# Fitting a nanobody to L-rhamnose mutarotase

The nanobody in this tutorial covers a mixed surface of strands, helices and loops on L-rhamnose mutarotase from Bacillales, where nonpolar side chains lie among charged ones. All structures and binding outcomes here are computed rather than measured.

Target sequence: MNATRQTMIRTAKLQPDKVDLYQKLHDGIPDINLKHMREAGIVSLRIFREGLTLFMIVETDSALEVSDRVVARELEERWHRLTGDCFAEFWTDANEIFNFSGT

Starting nanobody: QVQLVETGGGLVQPGGSLRLSCTASGFRILMYSMNWVRQAPGKGLEWLSGILAFSDYTSYADSVKGRFTISRDNAKNTLYLQMNSLQPDDTAVYFCARAKSLRPEGRLPDLDYWGQGTQVTVSS

Predicted structure:
């Protein structure tokens, strides 16, 4: 495993009446939020849904994190409020219970 | 192995200020919601403040809002608590803790890794 790269998996649950809104929010995610993610060293962030359950897979590389980056705090707070209002259960860590590496 | 180490506690006069630091190892603080909690002598744990993973979304308990500021330096993997206008009833052991969830306001049951704590004493 690369010493600067890390992968994390989280799960959440949506409220039943918020599924379409959650999708719509991500379909129109502002460019500034994408910039914040890139500068935080996020290499990949994928969200999958089955029923009401969400799965987030995040890969980061600390070597790509931009030092002294400027975060538009009001836009970040708005994003978290809008997406957070969709959850029945907030993102929580998934524990790795098995790992096979063929390399 | 996850480790959290608090520093910066000490003795301060009422009205004074302190900055606490919490250096993490074994994980990146950017990837987790990080929190400050305190325990006054003979009292239960009190959640004070949190900062969400991947963002600058911060939250505060009413008892410290306006006086305390949580922040982090991701390059140093260090969480901070700036404490201003300290009063004798702020005397406590202060802990940093990592959450296993991304709730905007921290909850004690979600805190899975804790530091050893640092003593803050505000003398009257």
């Amino acid at each position: 495993m690369n010493a600067t790269r890390q992968t994390m998996i989280r799960t959440a649950k949506l409220q039943p009446d918020k599924v379409d809104l959650y999708q719509k929010l991500h379909d129109g995610i502002p460019d500034i939020n994408l910039k914040h993610m890139r500068e935080a060293g996020i290499v990949s962030l994928r969200i999958f849904r089955e029923g009401l359950t969400l799965f987030m897979i995040v890969e980061t590389d600390s070597a790509l994190e931009v030092s002294d980056r400027v975060v538009a705090r009001e836009l970040e707070e708005r994003w978290h409020r809008l997406t957070g209002d969709c959850f029945a259960e907030f993102w929580t860590d998934a524990n790795e219970i098995f790992n096979f590496s063929g390399t | 192995q996850v480790q959290l180490v608090e520093t910066g506690g000490g003795l301060v006069q009422p009205g004074g200020s302190l900055r606490l630091s919490c250096t993490a190892s074994g994980f990146r603080i950017l990837m987790y919601s990080m929190n400050w909690v305190r325990q006054a002598p003979g009292k239960g744990l009190e959640w004070l403040s949190g900062i969400l993973a991947f963002s600058d979304y911060t939250s505060y308990a009413d008892s410290v809002k306006g006086r305390f500021t949580i922040s982090r330096d991701n390059a140093k993997n260090t969480l901070y608590l700036q404490m201003n206008s300290l009063q004798p009833d702020d005397t406590a052991v202060y802990f940093c803790a990592r959450a296993k969830s991304l709730r905007p306001e921290g909850r004690l049951p979600d805190l899975d890794y804790w530091g050893q704590g640092t003593q803050v004493t505000v003398s009257s």

Residues are numbered sequentially along each chain, not by an antibody scheme. Swaps are always in the binder, whose binding loops are CDR1, CDR2 and CDR3. Each variant is built on and compared with the baseline, the best design so far, and its swaps carry forward only if it does better.

## CDR3 and the neighboring loops

Q: Does Ser55Asp + Lys100Glu + Leu102Phe impair binding to the target?

A: Yes, predicted binding is greatly impaired. In the baseline, CDR2's Ser55 hydrogen-bonds to target His80, while the CDR3 backbone at Lys100 and Leu102 bonds to target Trp91, Thr92 and Asp93. The variant has no reliable pose. Glu100 may be repelled by target Asp93, and phenylalanine may be too bulky where leucine rests on target Arg10 and Trp91.

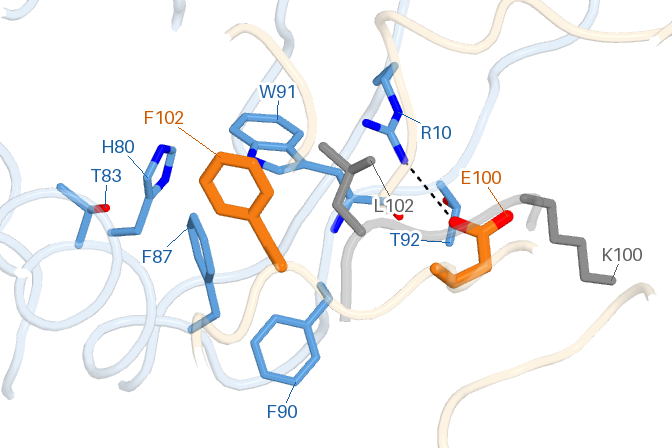
Leu102Phe + Lys100Glu near target Arg10, Trp91 and Thr92, with old side chains gray, new ones orange and target residues blue. The close-ups each come from a single predicted structure, whose polar contacts are dashed; the text goes by what most predictions agree on, which may be fewer bonds.

Q: Say we engineer Tyr32Phe + Arg103Asn into the binder. Gain, loss, or no real change?

A: A predicted loss. CDR1's Tyr32 lies against target Met8, and CDR3's Arg103 against target Phe90. The variant's placement is uncertain, but asparagine may be too short to cover that ring as arginine does. The missing tyrosine hydroxyl could also matter.

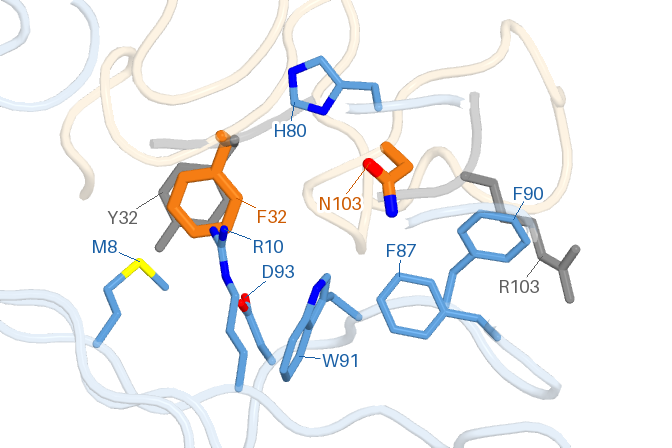
Tyr32Phe + Arg103Asn with target Met8, Phe90 and Asp93.

Q: Is Tyr57Arg + Ala99Arg + Lys100Ala deleterious to binding?

A: Yes, severely so in the prediction. CDR2's Tyr57 rests on target Glu77 and His80. In CDR3, Ala99 makes no steady contact and Lys100 bonds through its backbone, which alanine retains. Losing the aromatic ring is therefore a plausible cause, though no dependable pose confirms it.

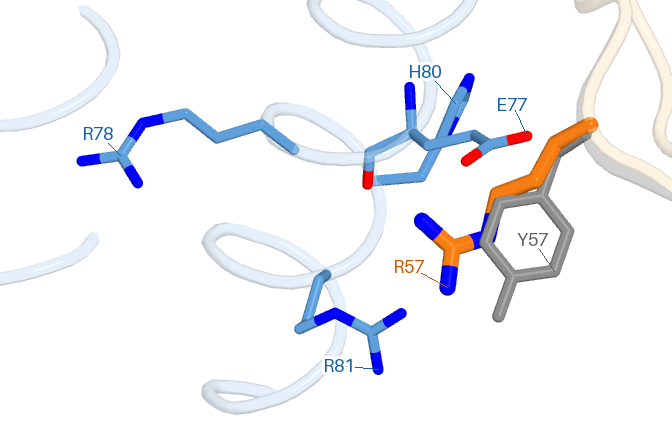
Tyr57Arg overlaid on the baseline pose, near target Glu77 and His80.

Q: Were the binder to carry Tyr32Arg + Asp56Gln + Pro104Trp, how would it fare against the baseline?

A: Far worse, by prediction. The original residues, one in each loop, touch target Met8, Val71 and Phe90 respectively, and the variant finds no clear placement. A charge beside nonpolar methionine may be costly, as may exchanging a compact, loop-stiffening proline for tryptophan.

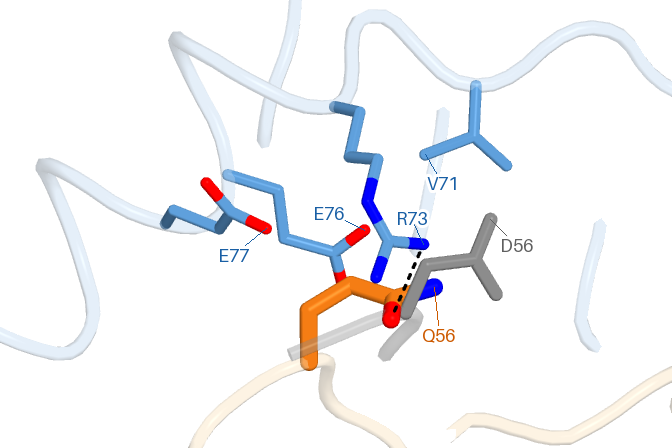
Asp56Gln with target Val71, Arg73, Glu76 and Glu77.

Q: Does Asp56Lys + Lys100Ser + Arg103Lys enhance affinity over the baseline?

A: No, predicted affinity is much diminished. These positions meet target Val71, Thr92 and Phe90 respectively in the baseline. Lys56 might clash electrostatically with nearby target Arg73, but the new contacts cannot be established, so the cause stays open.

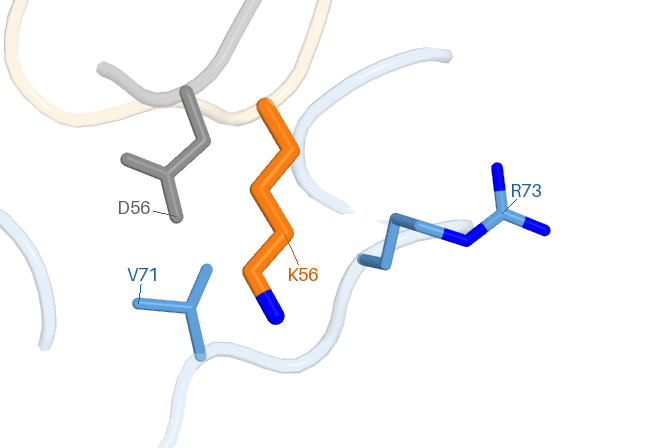
Asp56Lys beside target Val71 and Arg73.

## CDR1 beside target Glu65

Q: Does Arg28Thr + Pro104Val impair binding?

A: Yes, modelled binding falls steeply. CDR1's Arg28 forms a salt bridge, a pairing of opposite charges, with target Glu65. Short, neutral threonine cannot reproduce it. Valine also replaces the proline ring that meets target Phe90. No trustworthy pose emerges, and either swap could be responsible.

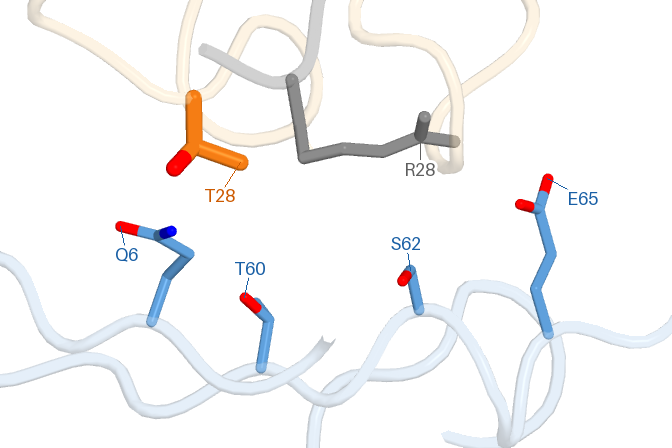
Arg28Thr with target Gln6, Ser62 and Glu65.

Q: Say we introduce Arg28Val + Ser101Gly. Gain, loss, or no real change?

A: A large predicted loss. Valine has no charge to offer target Glu65. CDR3's Ser101 only grazes target Trp91 and Thr92, but glycine could loosen the loop. Both explanations are inferences, since the variant's pose is unresolved.

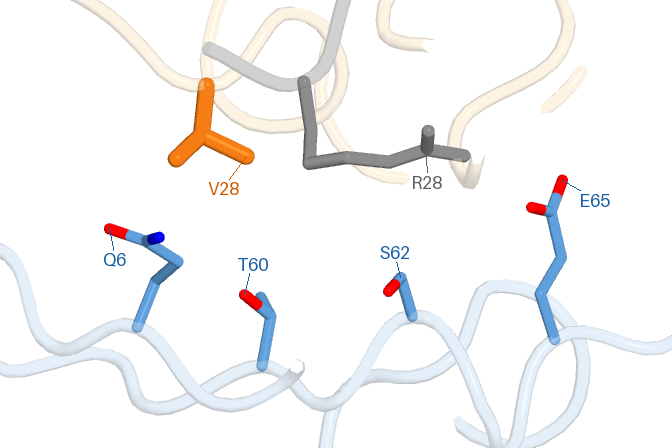
Arg28Val with target Gln6, Thr60 and Glu65.

Q: Is Arg28Lys + Tyr32Asp + Tyr57Asn deleterious?

A: Yes, it is computed to be highly deleterious. Lysine keeps a positive charge for target Glu65, but small polar groups replace the rings lying against target Met8, Glu77 and His80. With no reliable pose and the swaps combined, we cannot tell whether lysine alone would serve.

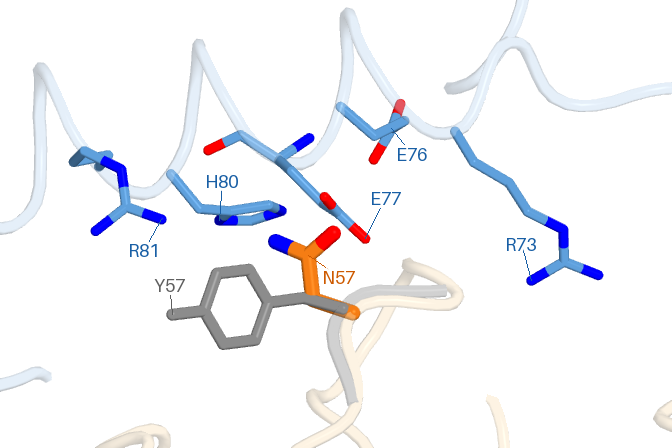
Tyr57Asn overlaid on the baseline pose, near target Glu76, Glu77 and His80.

## CDR2 and CDR3 around target Glu76 and Arg10

Q: Were the binder to carry Asp56Ser + Leu102Gln + Leu111Phe, how would it fare?

A: Better, by prediction, and this variant becomes the baseline. Ser56 keeps the contact with target Val71 and adds side-chain and backbone hydrogen bonds to target Glu76. A small hydroxyl plausibly suits that acidic neighbor better than another negative charge does.

Gln102 preserves leucine's packing against target Arg10 and Trp91, along with the backbone bond to the latter. CDR3 position 111 has no steady contact before or after. Elsewhere, binder Tyr32 gains a hydrogen bond to target Asp93, and binder Asp112 no longer sits near that like charge, although binder Lys100 loses its backbone bonds to the target. No single swap can claim the gain.

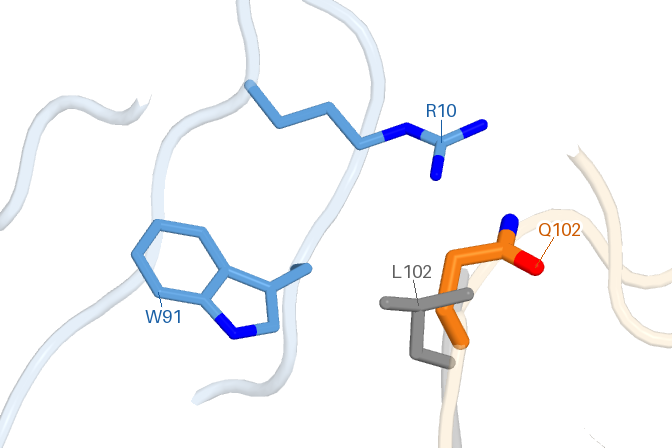
Leu102Gln with target Arg10 and Trp91.

Q: Does Leu52Met + Ala53Pro enhance affinity over this baseline?

A: Yes, predicted affinity is greatly enhanced, and both CDR2 swaps join the baseline. Their own contacts do not explain why: Met52 touches target His80 less than leucine does, and Pro53, like alanine, only brushes target Arg10.

Proline restricts the backbone, so it may hold the loop in a useful shape. Binder Phe54 now reaches target Ala40, and target Glu65 gains a salt bridge from binder Arg28 and packing from Leu30, as in the starting design. In the binder framework, Arg72 is no longer near the like-charged target Arg69, while Asn74 loses its hydrogen bond to target Glu65.

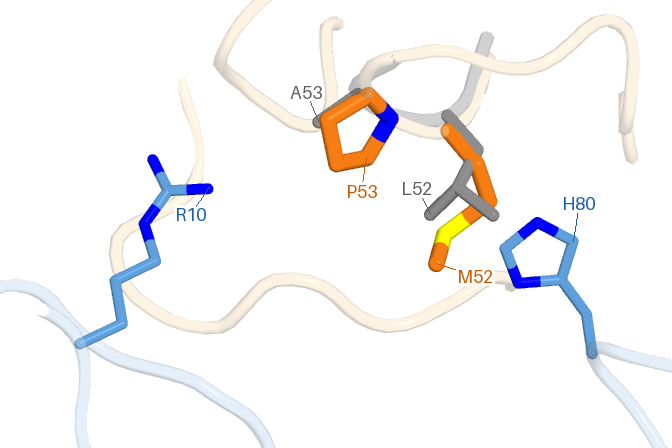
Leu52Met + Ala53Pro with target Arg10 and His80.

## Binder position 30 and the wider interface

Q: Does Leu30Asn + Ser33Asn impair binding?

A: Yes, predicted binding is badly impaired. CDR1's Leu30 leans on target Glu65, whereas Asn30 scarcely reaches it or target Ala40. Position 33 has no steady contact either way, and binder Phe54 loses touch with target Met8. Leucine's nonpolar bulk may help seat CDR1.

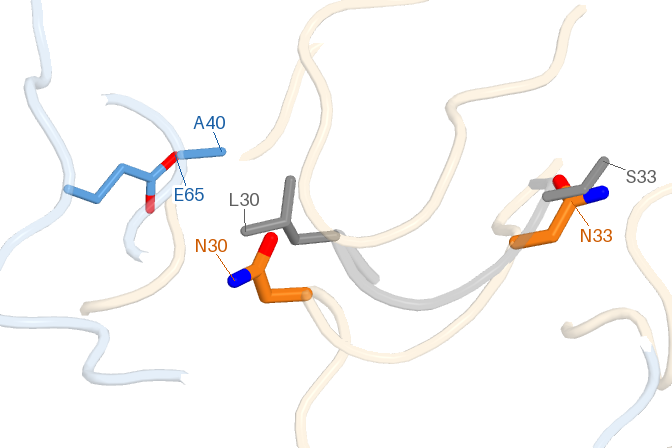
Leu30Asn + Ser33Asn with target Ala40 and Glu65.

Q: Say we build in Leu30Phe + Gln102Asp + Arg103Val. Gain, loss, or no real change?

A: A heavy computed loss. The baseline residues lie against target Glu65, Trp91 and Phe90 respectively, and the variant cannot be placed with confidence. Aspartate might seem a partner for nearby target Arg10, but both it and valine may be too short to maintain CDR3's packing.

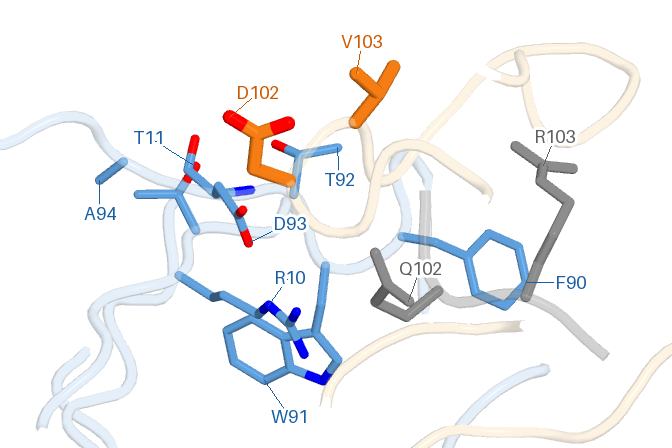
Gln102Asp + Arg103Val overlaid on the baseline pose, near target Arg10, Phe90 and Trp91.

Q: Is Leu30Ile + Tyr57Ile + Pro104Asn deleterious?

A: Yes, strongly so in the model. The pose shifts, with Ile30 losing target Glu65 and Asn104 losing target Phe90. Ile57 meets target Val71, Arg73 and Glu76 instead of Glu77 and His80, and binder Ser55 loses its bond to that histidine. Nonpolar character alone may not replace the shapes of leucine and tyrosine.

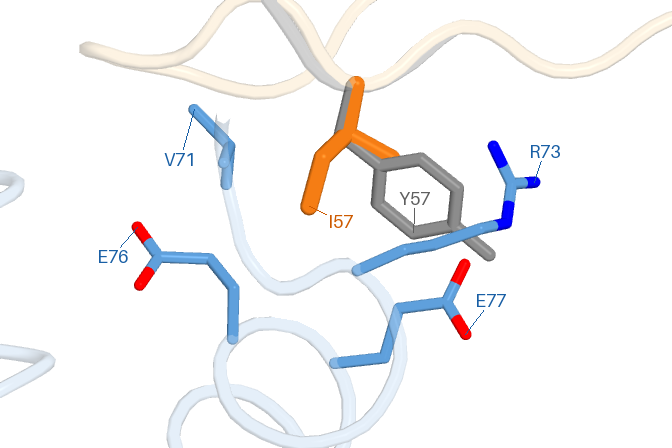
Tyr57Ile near target Val71, Arg73 and Glu76, with the old binder laid onto the new pose.

## Binder position 56 and the target helix

Q: Were the binder to carry Met52His + Ser56Val + Tyr57Asp, how would it fare?

A: It is expected to fare far worse. In a shifted pose, His52 and Asp57 both meet target Phe90. Val56 rests on target Glu77 and Arg81, without serine's hydrogen bonds to target Arg73 and Glu76. Removing the hydroxyl and placing aspartate by the helix's glutamates may together displace CDR2.

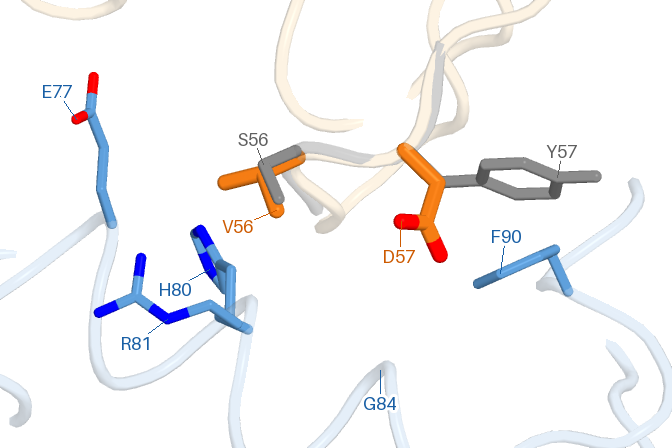
Ser56Val + Tyr57Asp near target Glu77, Arg81 and Phe90, with the old binder laid onto the new pose.

Q: Does Arg28His + Tyr32Asp + Ser56His enhance affinity?

A: No, computed affinity drops sharply. The baseline residues bond to target Glu65, Asp93 and Glu76 respectively, and the variant has no convincing pose. Mostly neutral His28 is probably a poor salt-bridge partner, Asp32 would face a like charge, and His56 may crowd serine's niche.

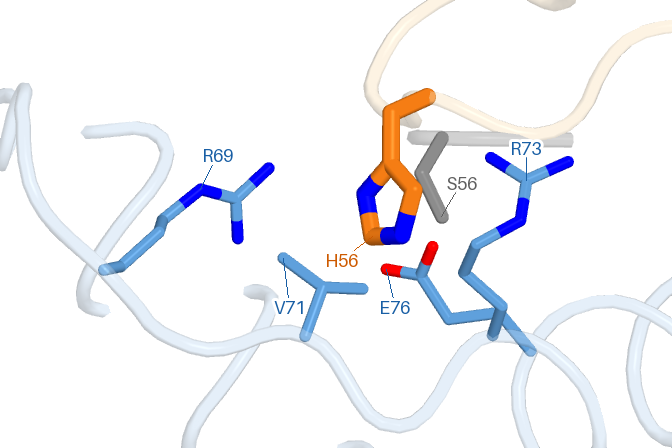
Ser56His overlaid on the baseline pose, near target Val71, Arg73 and Glu76.

Q: Does Arg28Thr + Ser56Asn + Thr58Gln impair binding?

A: Yes, predicted binding suffers greatly. The binder adopts a different pose, in which Thr28 merely skims target Ala40 and the salt bridge is gone. Asn56 bonds to the backbone of target Glu77 in place of Arg73 and Glu76, and CDR2's Gln58 loses threonine's hydrogen bond to target Arg73. Side-chain length may matter here as much as polarity.

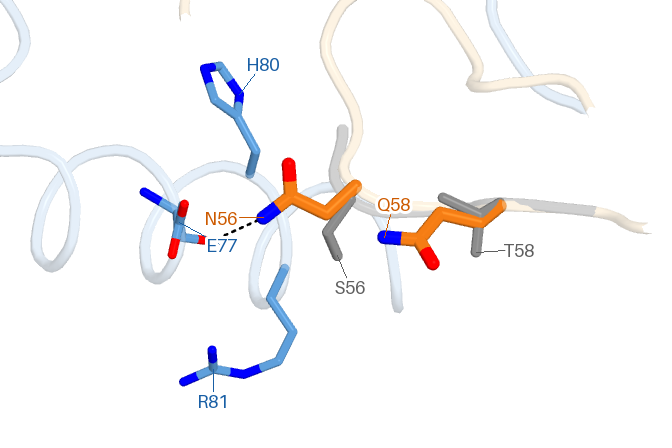
Ser56Asn + Thr58Gln near target Glu77, His80 and Arg81, with the old binder laid onto the new pose.

## The patches around target Phe90 and Met8

Q: Say we engineer in Ser33Asn + Ser101Thr. Gain, loss, or no real change?

A: A large modelled loss. Thr101 packs against target Phe90 and Thr92, which serine only grazes, while position 33 still lacks a steady contact. However, binder Arg28 and Leu30 both lose their contacts with target Glu65. Enlarging these serines may disturb the loops by more than the added packing repays.

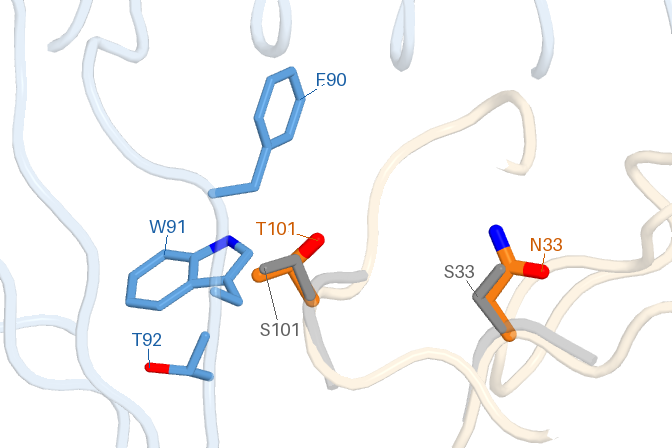
Ser101Thr + Ser33Asn with target Phe90, Trp91 and Thr92.

Q: Is Tyr57Phe + Ser101Asn deleterious?

A: Yes, the predicted penalty is large. Phe57 still lies on target Glu77 and His80, and Asn101 touches the target as lightly as serine, so local contacts do not explain it. Farther off, binder Leu30 and Phe54 lose target Glu65 and Ala40 respectively, though binder Asn74 and Lys100 gain hydrogen bonds.

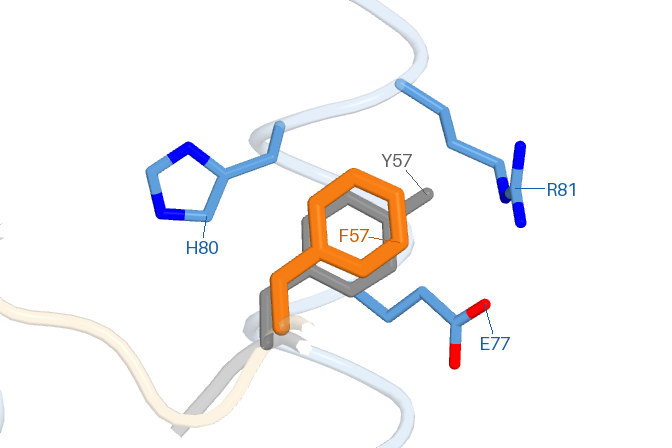
Tyr57Phe with target Glu77, His80 and Arg81.

Q: Were the binder to carry Arg28Gln + Met31Leu + Phe54Tyr, how would it fare?

A: Far worse, by prediction. Gln28 trades the salt bridge for a hydrogen bond to the backbone of target Ala40. CDR1's Leu31 keeps target Met8 and Arg10 but lacks methionine's reach to target Gln6 and Thr60. As the pose shifts, CDR2's Tyr54 keeps target Ile42 but leaves target Met8, Ala40 and Thr60 for Leu45 and Met56. Its added hydroxyl may fit poorly in that largely nonpolar patch.

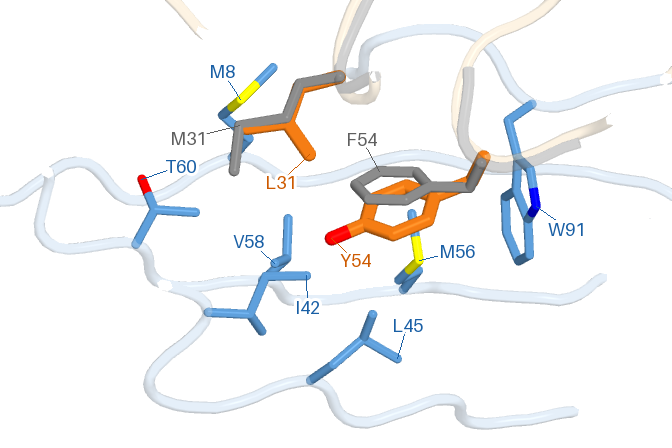
Phe54Tyr + Met31Leu near target Met8, Ile42, Leu45 and Met56, with the old binder laid onto the new pose.

## The whole interface

The best design carries Leu52Met + Ala53Pro + Asp56Ser + Leu102Gln + Leu111Phe. It is predicted to bind far better than the start, with moderate confidence in the modelled interface.

Final sequence: QVQLVETGGGLVQPGGSLRLSCTASGFRILMYSMNWVRQAPGKGLEWLSGIMPFSSYTSYADSVKGRFTISRDNAKNTLYLQMNSLQPDDTAVYFCARAKSQRPEGRLPDFDYWGQGTQVTVSS

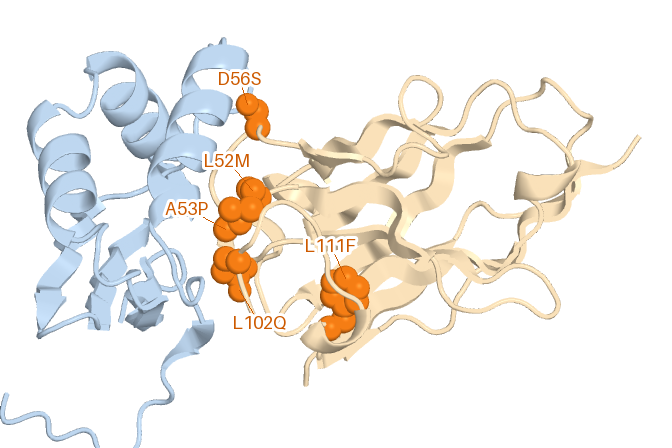
The final complex, with the target pale blue, the binder pale orange and side chains that differ from the start as orange spheres.

Every variant combines swaps, so preferences at single positions remain inferences. In CDR1, the predictions favor Arg28 and Leu30 against target Glu65, with Tyr32 donating a hydrogen bond to target Asp93. Flexible Met31 and CDR2's aromatic Phe54 cover the patch around target Met8 and Thr60.

Along the target helix, they favor small hydroxyl side chains at binder positions 55, 56 and 58, bonding to target His80, Glu76 and Arg73 respectively. Binder Tyr57 supplies a ring for packing, and the Met52 and Pro53 pair may help shape the loop. In CDR3, they favor neutral Gln102 with its backbone bond to target Trp91, followed by long Arg103 and compact Pro104 against target Phe90.

The predictions argue against giving up binder Arg28, placing acids beside target acids, replacing the contacting aromatic rings, or enlarging the binder's serines at 33, 56 and 101. They favor keeping all three loops seated together over adding a contact in one at the expense of another.